The target is oxidized purine nucleoside triphosphate hydrolase.

Target sequence: MNQKLKKLTLIMIVKQAERQVLLGMKKRGFGEGWWNGFGGKVQEGESIAECAKRETQEECGLVMEEYYQIGHMLFEFVGDPVLLDVTVFRCDKYSGAVTESEEMRPKWFSFDEVPFDKMWPDDKLWYPLLFKNQKFKADYLFEGHHKILRENIVHVDQFD

Starting binder: MAELKIKANMDDEEFKELVEELSELLGATEEQKKKVVVELLGQFGRALRFGMEFEPSDNPAVNAVRKKIQELLEKQ

Structure prediction before any mutation:
């Protein structure tokens, strides 16, 4: 079977001292009412890092000043030939004001109040590493969007 | 005629049932229906998790149902 690789970014904006993370709720369409970090598909002609900065500004209005890769996740879905290659960035320093967009409603959550029951099932597996500021790699095989058939999540010292 | 609807927070079983109904409405054989369900359920997972669109398939039966799903989404 032919696999198609698609590259995406996922951005996690964190205020560590306040123990808060910025999430966005999708306002309409599939996934409406669900919370996630920011991000999207890497466009032709831009780097993954450029994509992360663009998506953050488009979706919540913030301009990332300093950000770094904290995760690398691979997603497979049974029956779907697409392999998703997700670079996860963490951002602790930014400028601008959090702004609601047409697609996303941003909100700060305490680490202890992250609404995992309104988020995709993998998030509760890797958010603890994110909050400890630990680099990680993960791979998942999903059946549909709720059932994780396989998961592997590991702490790493660096990315290749 | 049964009312065919799509919900923003549809679970996997509800989506599977919708795909089965659409396949039958469009005249799919039982063998075609199985392939359509498997492929579109996978795309459904990706679409929900990452906000990605359903993609064209080499299978005409999959594409017929995919088109109907997109029409239903546009009515929301």
């Amino acid at each position: 079977m032919n696999q198609k690789l698609k590259k995406l970014t996922l951005i996690m904006i964190v205020k560590q001292a306040e123990r808060q993370v910025l999430l966005g709720m999708k306002k309409r369409g599939f996934g409406e009412g669900w919370w996630n970090g920011f991000g999207g598909k890497v466009q032709e002609g831009e780097s993954i890092a450029e994509c992360a900065k663009r998506e953050t500004q488009e979706e919540c209005g913030l301009v990332m000043e300093e950000y770094y890769q904290i995760g690398h996740m691979l997603f497979e879905f049974v029956g779907d030939p697409v392999l998703l290659d997700v670079t996860v960035f963490r951002c602790d320093k930014y400028s601008g004001a959090v702004t609601e967009s047409e697609e996303m409603r941003p909100k700060w959550f305490s680490f202890d109040e992250v609404p995992f029951d309104k988020m995709w099932p993998d998030d509760k597996l890797w958010y603890p590493l994110l909050f400890k500021n630990q680099k990680f790699k993960a791979d998942y095989l999903f059946e549909g969007h709720h059932k994780i058939l396989r998961e592997n999540i590991v702490h790493v010292d660096q990315f290749d | 005629m049964a009312e065919l609807k799509i919900k923003a927070n549809m679970d996997d079983e509800e989506f599977k049932e919708l795909v089965e109904e659409l396949s039958e409405l469009l005249g799919a054989t039982e063998e075609q229906k199985k392939k359509v369900v498997v492929e579109l359920l996978g795309q459904f997972g990706r679409a929900l998790r990452f906000g990605m669109e359903f993609e064209p398939s080499d299978n005409p039966a999959v594409n017929a149902v995919r088109k109907k799903i997109q029409e239903l989404l546009e009515k929301q």

No experimental data stand behind the structures and outcomes described here; all are computed predictions.

The first design made Leu41Ile + Arg49Gln in the binder's second helix. Leu41 had rested on the target's Gly144, while Arg49 had lain against Trp120 and formed salt bridges with Asp122 and Asp123. This variant was predicted to be a much weaker binder than the starting design, which remained the running best. Ile41 only grazed Gly144, and Gln49 kept Trp120 but replaced the salt bridges with a hydrogen bond to Asp122. Either change could have been responsible.

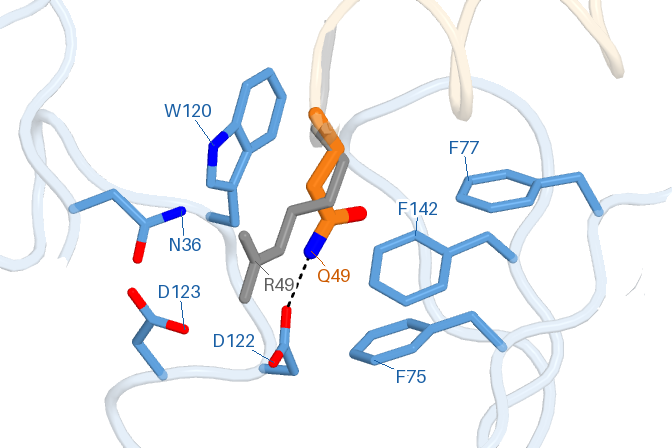
Arg49Gln near the target's Trp120, Asp122 and Asp123, with the old side chain gray, the new one orange and target residues blue. Here and below, any dashes link polar atoms that lie close in one sampled model; only those that persist from model to model count as bonds in the text.

Next came Met10Leu + Glu39Asp + Arg49Ala + Leu73Val. Besides the contacts of Arg49, Met10 and Glu39 had brushed the target's His145 and Gly79, and Leu73 had leaned on its Phe30. Predicted recognition was far poorer than in the running best. No reliable binding pose emerged, so the loss could not be traced to particular contacts.

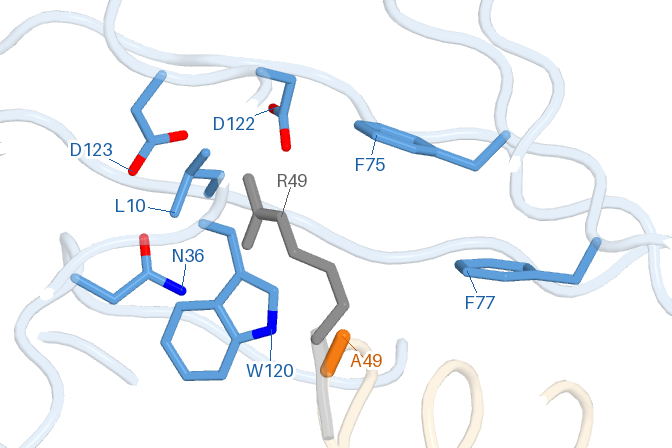
Arg49Ala laid onto the earlier design's pose, near the target's Trp120, Asp122 and Asp123.

Arg46Ser changed a second-helix residue that had lain across the target's Phe77, Val82 and Leu84 and paired with Asp80. Modelled affinity sank far below the running best. Serine hardly reached this patch, and a new contact between binder Val38 and target Val78 did not compensate. Arginine probably suited the site because its long stem covered nonpolar side chains while its tip met the acid.

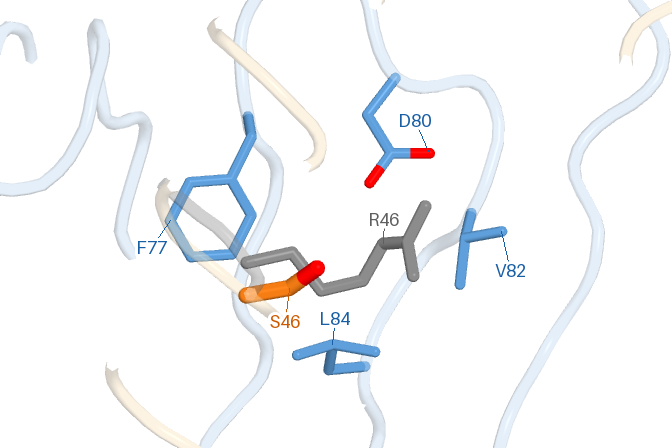
Arg46Ser with the target's Phe77, Asp80, Val82 and Leu84.

Phe54Gln + Glu55Asp altered the loop after the second helix, where Phe54 had touched the target's Phe30 and Glu55 had formed a salt bridge with Lys6. The result was a much weaker predicted binder. Asp55 kept the bridge, but Gln54 found no stable partner. Lost aromatic packing was a plausible cause, though neither substitution was tested alone.

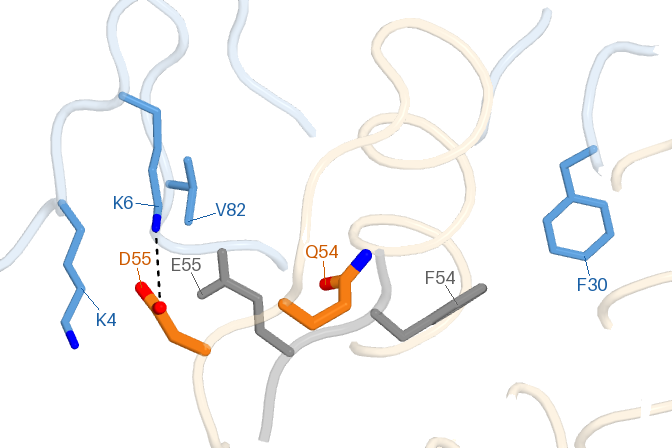
Phe54Gln and Glu55Asp with the target's Lys4, Lys6, Phe30 and Val82.

Asp12Pro + Arg46Ser + Arg49Lys + Phe50Glu changed both arginines along with Asp12, a first-helix residue hydrogen-bonded to the target's His145, and Phe50, which had nestled among its Leu8, Phe75, Phe77, Leu84 and Val86. Computed recognition was far poorer, and the binder had no dependable placement. Arg46Ser had been costly alone, and a charge in the greasy pocket may have added to the damage.

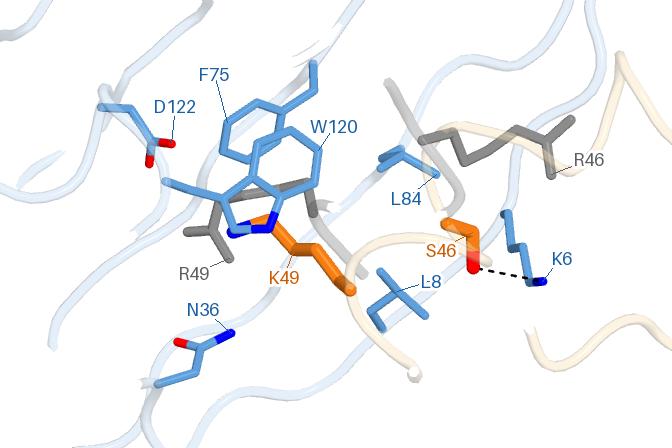
Arg46Ser and Arg49Lys with target residues including Phe75, Leu84, Trp120 and Asp122.

In Gly45Met + Glu55Ile, the glycine had sat in light contact with the target's Phe77, Gly144 and His145, and the glutamate had paired with Lys6. Predicted affinity fell far below the running best. Met45 pressed against its old neighbours as well as Trp120 and Phe142, and binder residues 38, 39 and 43 gained contacts along the target's 78–80 loop. However, the Lys6 bridge vanished and binder Phe54 left Phe30. The added bulk may have shifted the helix.

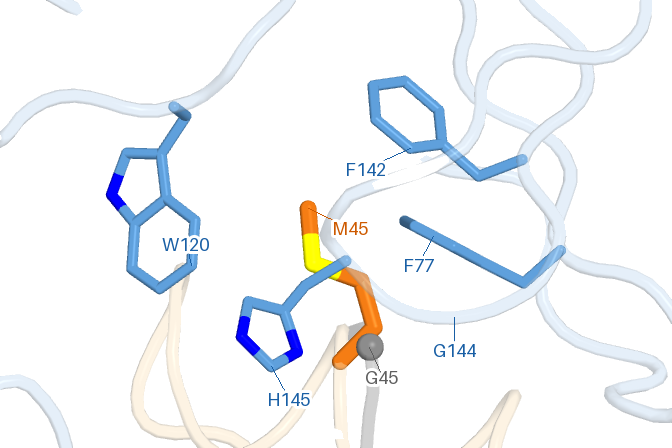
Gly45Met with the target's Phe77, Trp120, Phe142, Gly144 and His145.

Phe44Tyr + Leu48Val replaced second-helix residues that had both touched the target's Phe30, with Leu48 also meeting His145. This design was predicted to be a stronger binder and became the running best. Tyr44 added His145 and Val48 added Trp120, while binder Arg49 gained Phe77 and Ala8 lost a backbone hydrogen bond to Gly31. The pair perhaps seated the helix better among the target's rings, but their separate contributions were unknown.

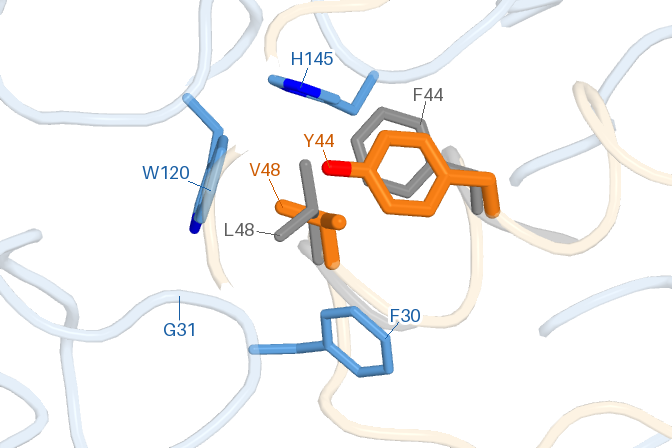
Phe44Tyr and Leu48Val with the target's Phe30, Gly31, Trp120 and His145.

Gly45Asn + Arg46Lys revisited the glycine near the target's His145 and the arginine paired with Asp80. Modelled recognition was far poorer than in the new running best. Lys46 kept the arginine's partners and Asn45 hydrogen-bonded to His145, yet binder Arg49 and Phe50 both lost Phe77, and Asp12 lost a bond to the His146 backbone. As with methionine, a side chain at 45 may have displaced its neighbours, although glycine was never replaced alone.

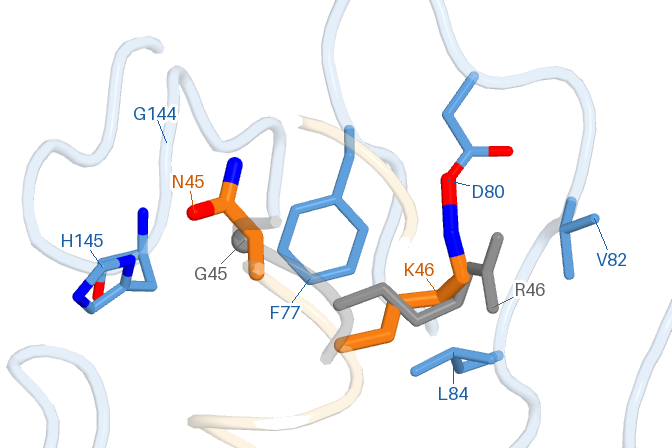
Gly45Asn and Arg46Lys with target residues including Phe77, Asp80, Gly144 and His145.

Asp12Ser shortened a residue that had touched the target's Gly144 and His145 and hydrogen-bonded to the backbone of His145 and His146. Predicted affinity dropped below the running best. Serine still bonded to His145 but not to His146, and binder Ala8 came away from Glu32. A carboxylate can probably span this loop better than a short hydroxyl.

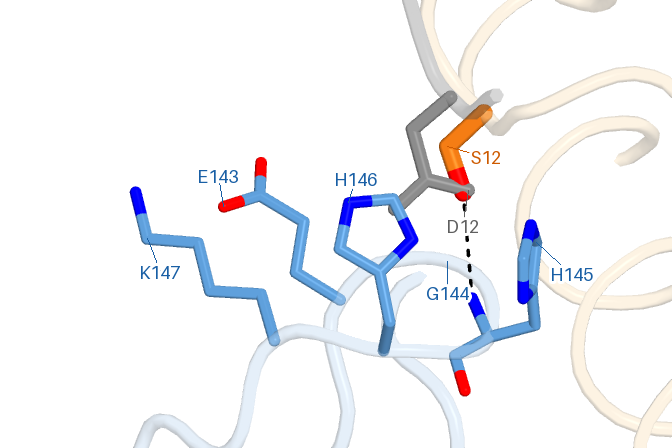
Asp12Ser beside the target's Gly144, His145 and His146.

Phe50Leu exchanged the ring seated among the target's Leu8, Phe75, Phe77, Leu84 and Val86 for a branched side chain. It gave a much weaker predicted binder. Leucine reached only Leu8 and Leu84, and binder Arg49 moved from Phe77 to Phe75. Being hydrophobic was apparently insufficient without the size and shape to fill the pocket.

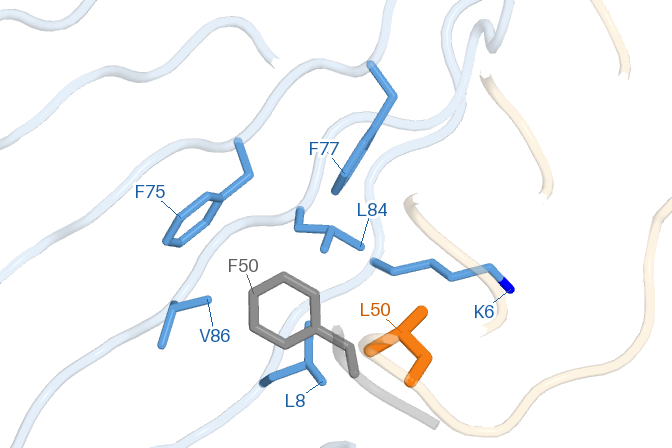
Phe50Leu among the target's Leu8, Phe75, Phe77, Leu84 and Val86.

Arg49Met replaced the arginine that lay on the target's Phe77 and Trp120 and bridged to Asp122 and Asp123. Predicted recognition improved, and this design became the running best. Methionine gave up the salt bridges but kept both rings and added Phe75, Phe142 and His145. The site apparently rewarded long, flexible, nonpolar packing more than charge, since burying a charge means shedding its water. The glutamine, alanine and lysine tried earlier offered no such combination, though each came with other substitutions.

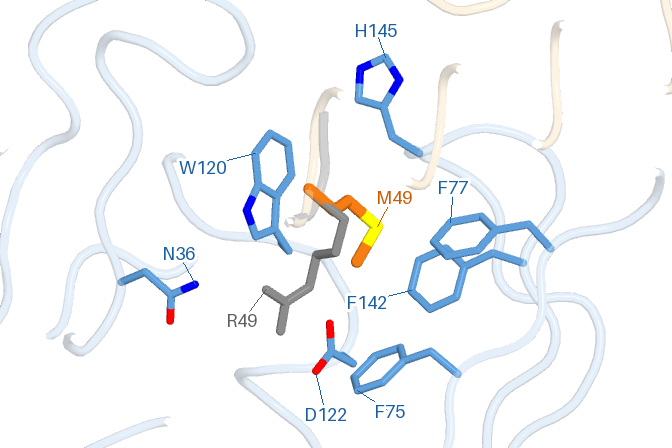
Arg49Met with target residues including Phe75, Phe77, Trp120, Phe142 and His145.

Leu41Pro changed the second-helix residue resting on the target's Gly144. Computed affinity sank far below the running best. Proline merely skimmed His145, and the binder's Ala8, Met49 and Met52 lost Glu32, Phe75 and Leu84, respectively. Like isoleucine earlier, it failed to cover Gly144, and its missing backbone NH may also have distorted the helix.

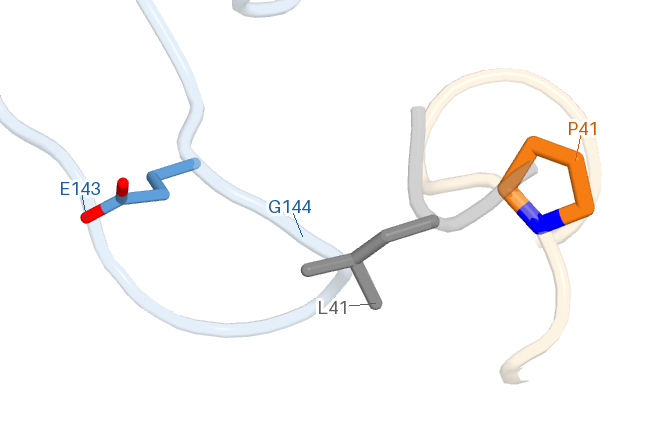
Leu41Pro beside the target's Glu143 and Gly144.

Ile6Phe enlarged a residue in the binder's opening loop that touched the target's Phe30. The variant was predicted to be about as effective as the running best, and was not kept. Phenylalanine met the same partner and no other, suggesting that either nonpolar side chain sufficed.

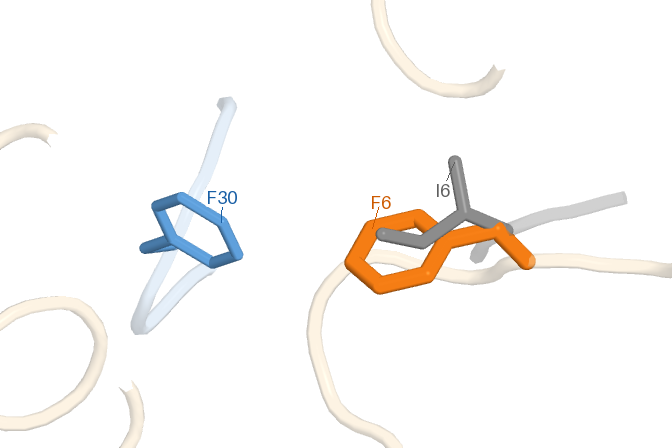
Ile6Phe beside the target's Phe30.

Met52Leu altered a loop residue lying against the target's Lys6, Leu8, Lys41 and Leu84. Modelled recognition was roughly equal to that of the running best, so methionine stayed. Leucine retained Lys41 and Leu84, and binder Arg46 gained packing against Asp80. The lost contacts were presumably minor or offset.

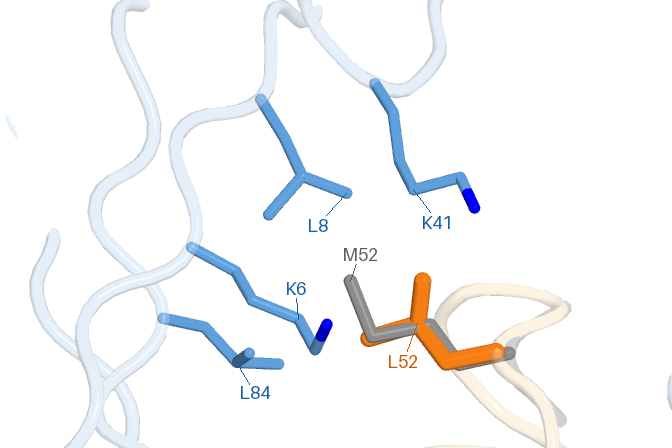
Met52Leu with the target's Lys6, Leu8, Lys41 and Leu84.

Ala47Phe + Val48Met + Ile69Val + Leu73Lys spanned the second and third helices. Ala47, Val48 and Leu73 had all touched the target's Phe30, Val48 had also met Trp120 and His145, and Ile69 had no lasting target contact. Predicted affinity rose above the running best, and all four substitutions were carried forward. Phe47, Met48 and Lys73 held Phe30, and binder Gln76 joined them as Tyr44 withdrew. Met48 kept His145 but not Trp120, and Val69 stayed off the interface. Larger side chains may have enclosed Phe30 more fully, but no single substitution could be credited.

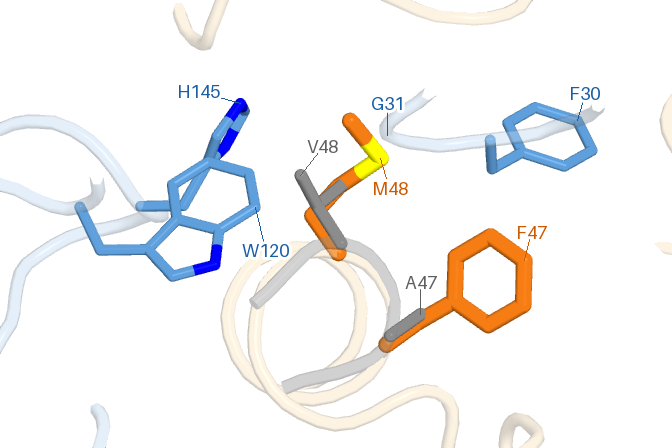
Ala47Phe and Val48Met with the target's Phe30, Gly31, Trp120 and His145.

Phe50Met returned to the ring in the target's pocket of Leu8, Phe75, Phe77, Leu84 and Val86. This was a weaker predicted binder than the running best, and was set aside. Methionine kept Leu8, Phe75 and Leu84 but missed Phe77 and Val86. Like leucine, it probably filled the pocket less completely than a broad, flat ring.

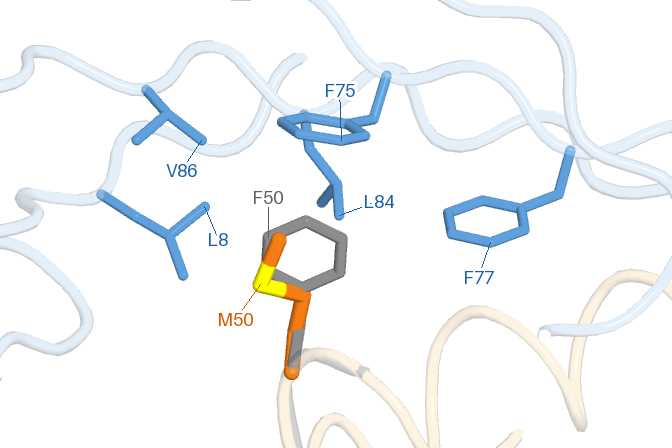
Phe50Met among the target's Leu8, Phe75, Phe77, Leu84 and Val86.

The best design overall differed from the start by Phe44Tyr + Ala47Phe + Leu48Met + Arg49Met + Ile69Val + Leu73Lys. It was predicted to bind far better than the start, with a confidently modelled interface.

Final binder: MAELKIKANMDDEEFKELVEELSELLGATEEQKKKVVVELLGQYGRFMMFGMEFEPSDNPAVNAVRKKVQELKEKQ

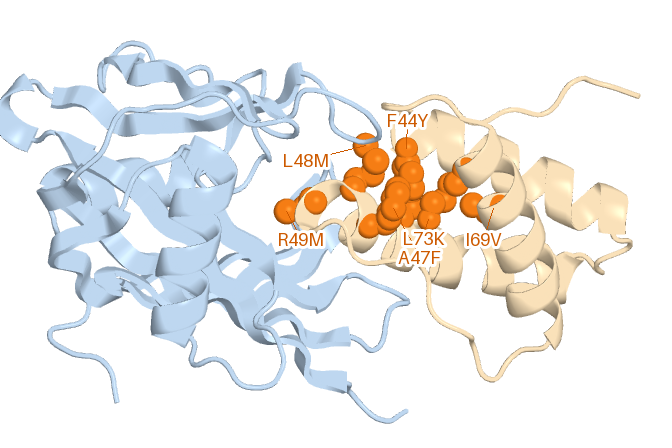
The final complex, with the target pale blue, the binder pale orange and side chains that differ from the start as orange spheres.

Against this target, the predictions favored an interface carried by the binder's second helix. They preferred phenylalanine at 50 for the pocket around the target's Leu8, Phe75 and Leu84, methionine at 49 among the rings around Trp120, and a long, basic side chain at 46 reaching over Phe77 to Asp80. Leu41 covered the target's Gly144, and Asp12 held the backbone of His145 and His146. As a group, Tyr44, Phe47, Met48 and Lys73 suited the target's Phe30 and His145, while binder positions 6 and 52 tolerated nonpolar swaps.

The predictions argued against smaller residues at 12, 46 or 50 and against proline at 41. Less certainly, because the evidence came from combined substitutions, they favored keeping glycine at 45, an aromatic ring at 54 and an acid at 55 facing the target's Lys6.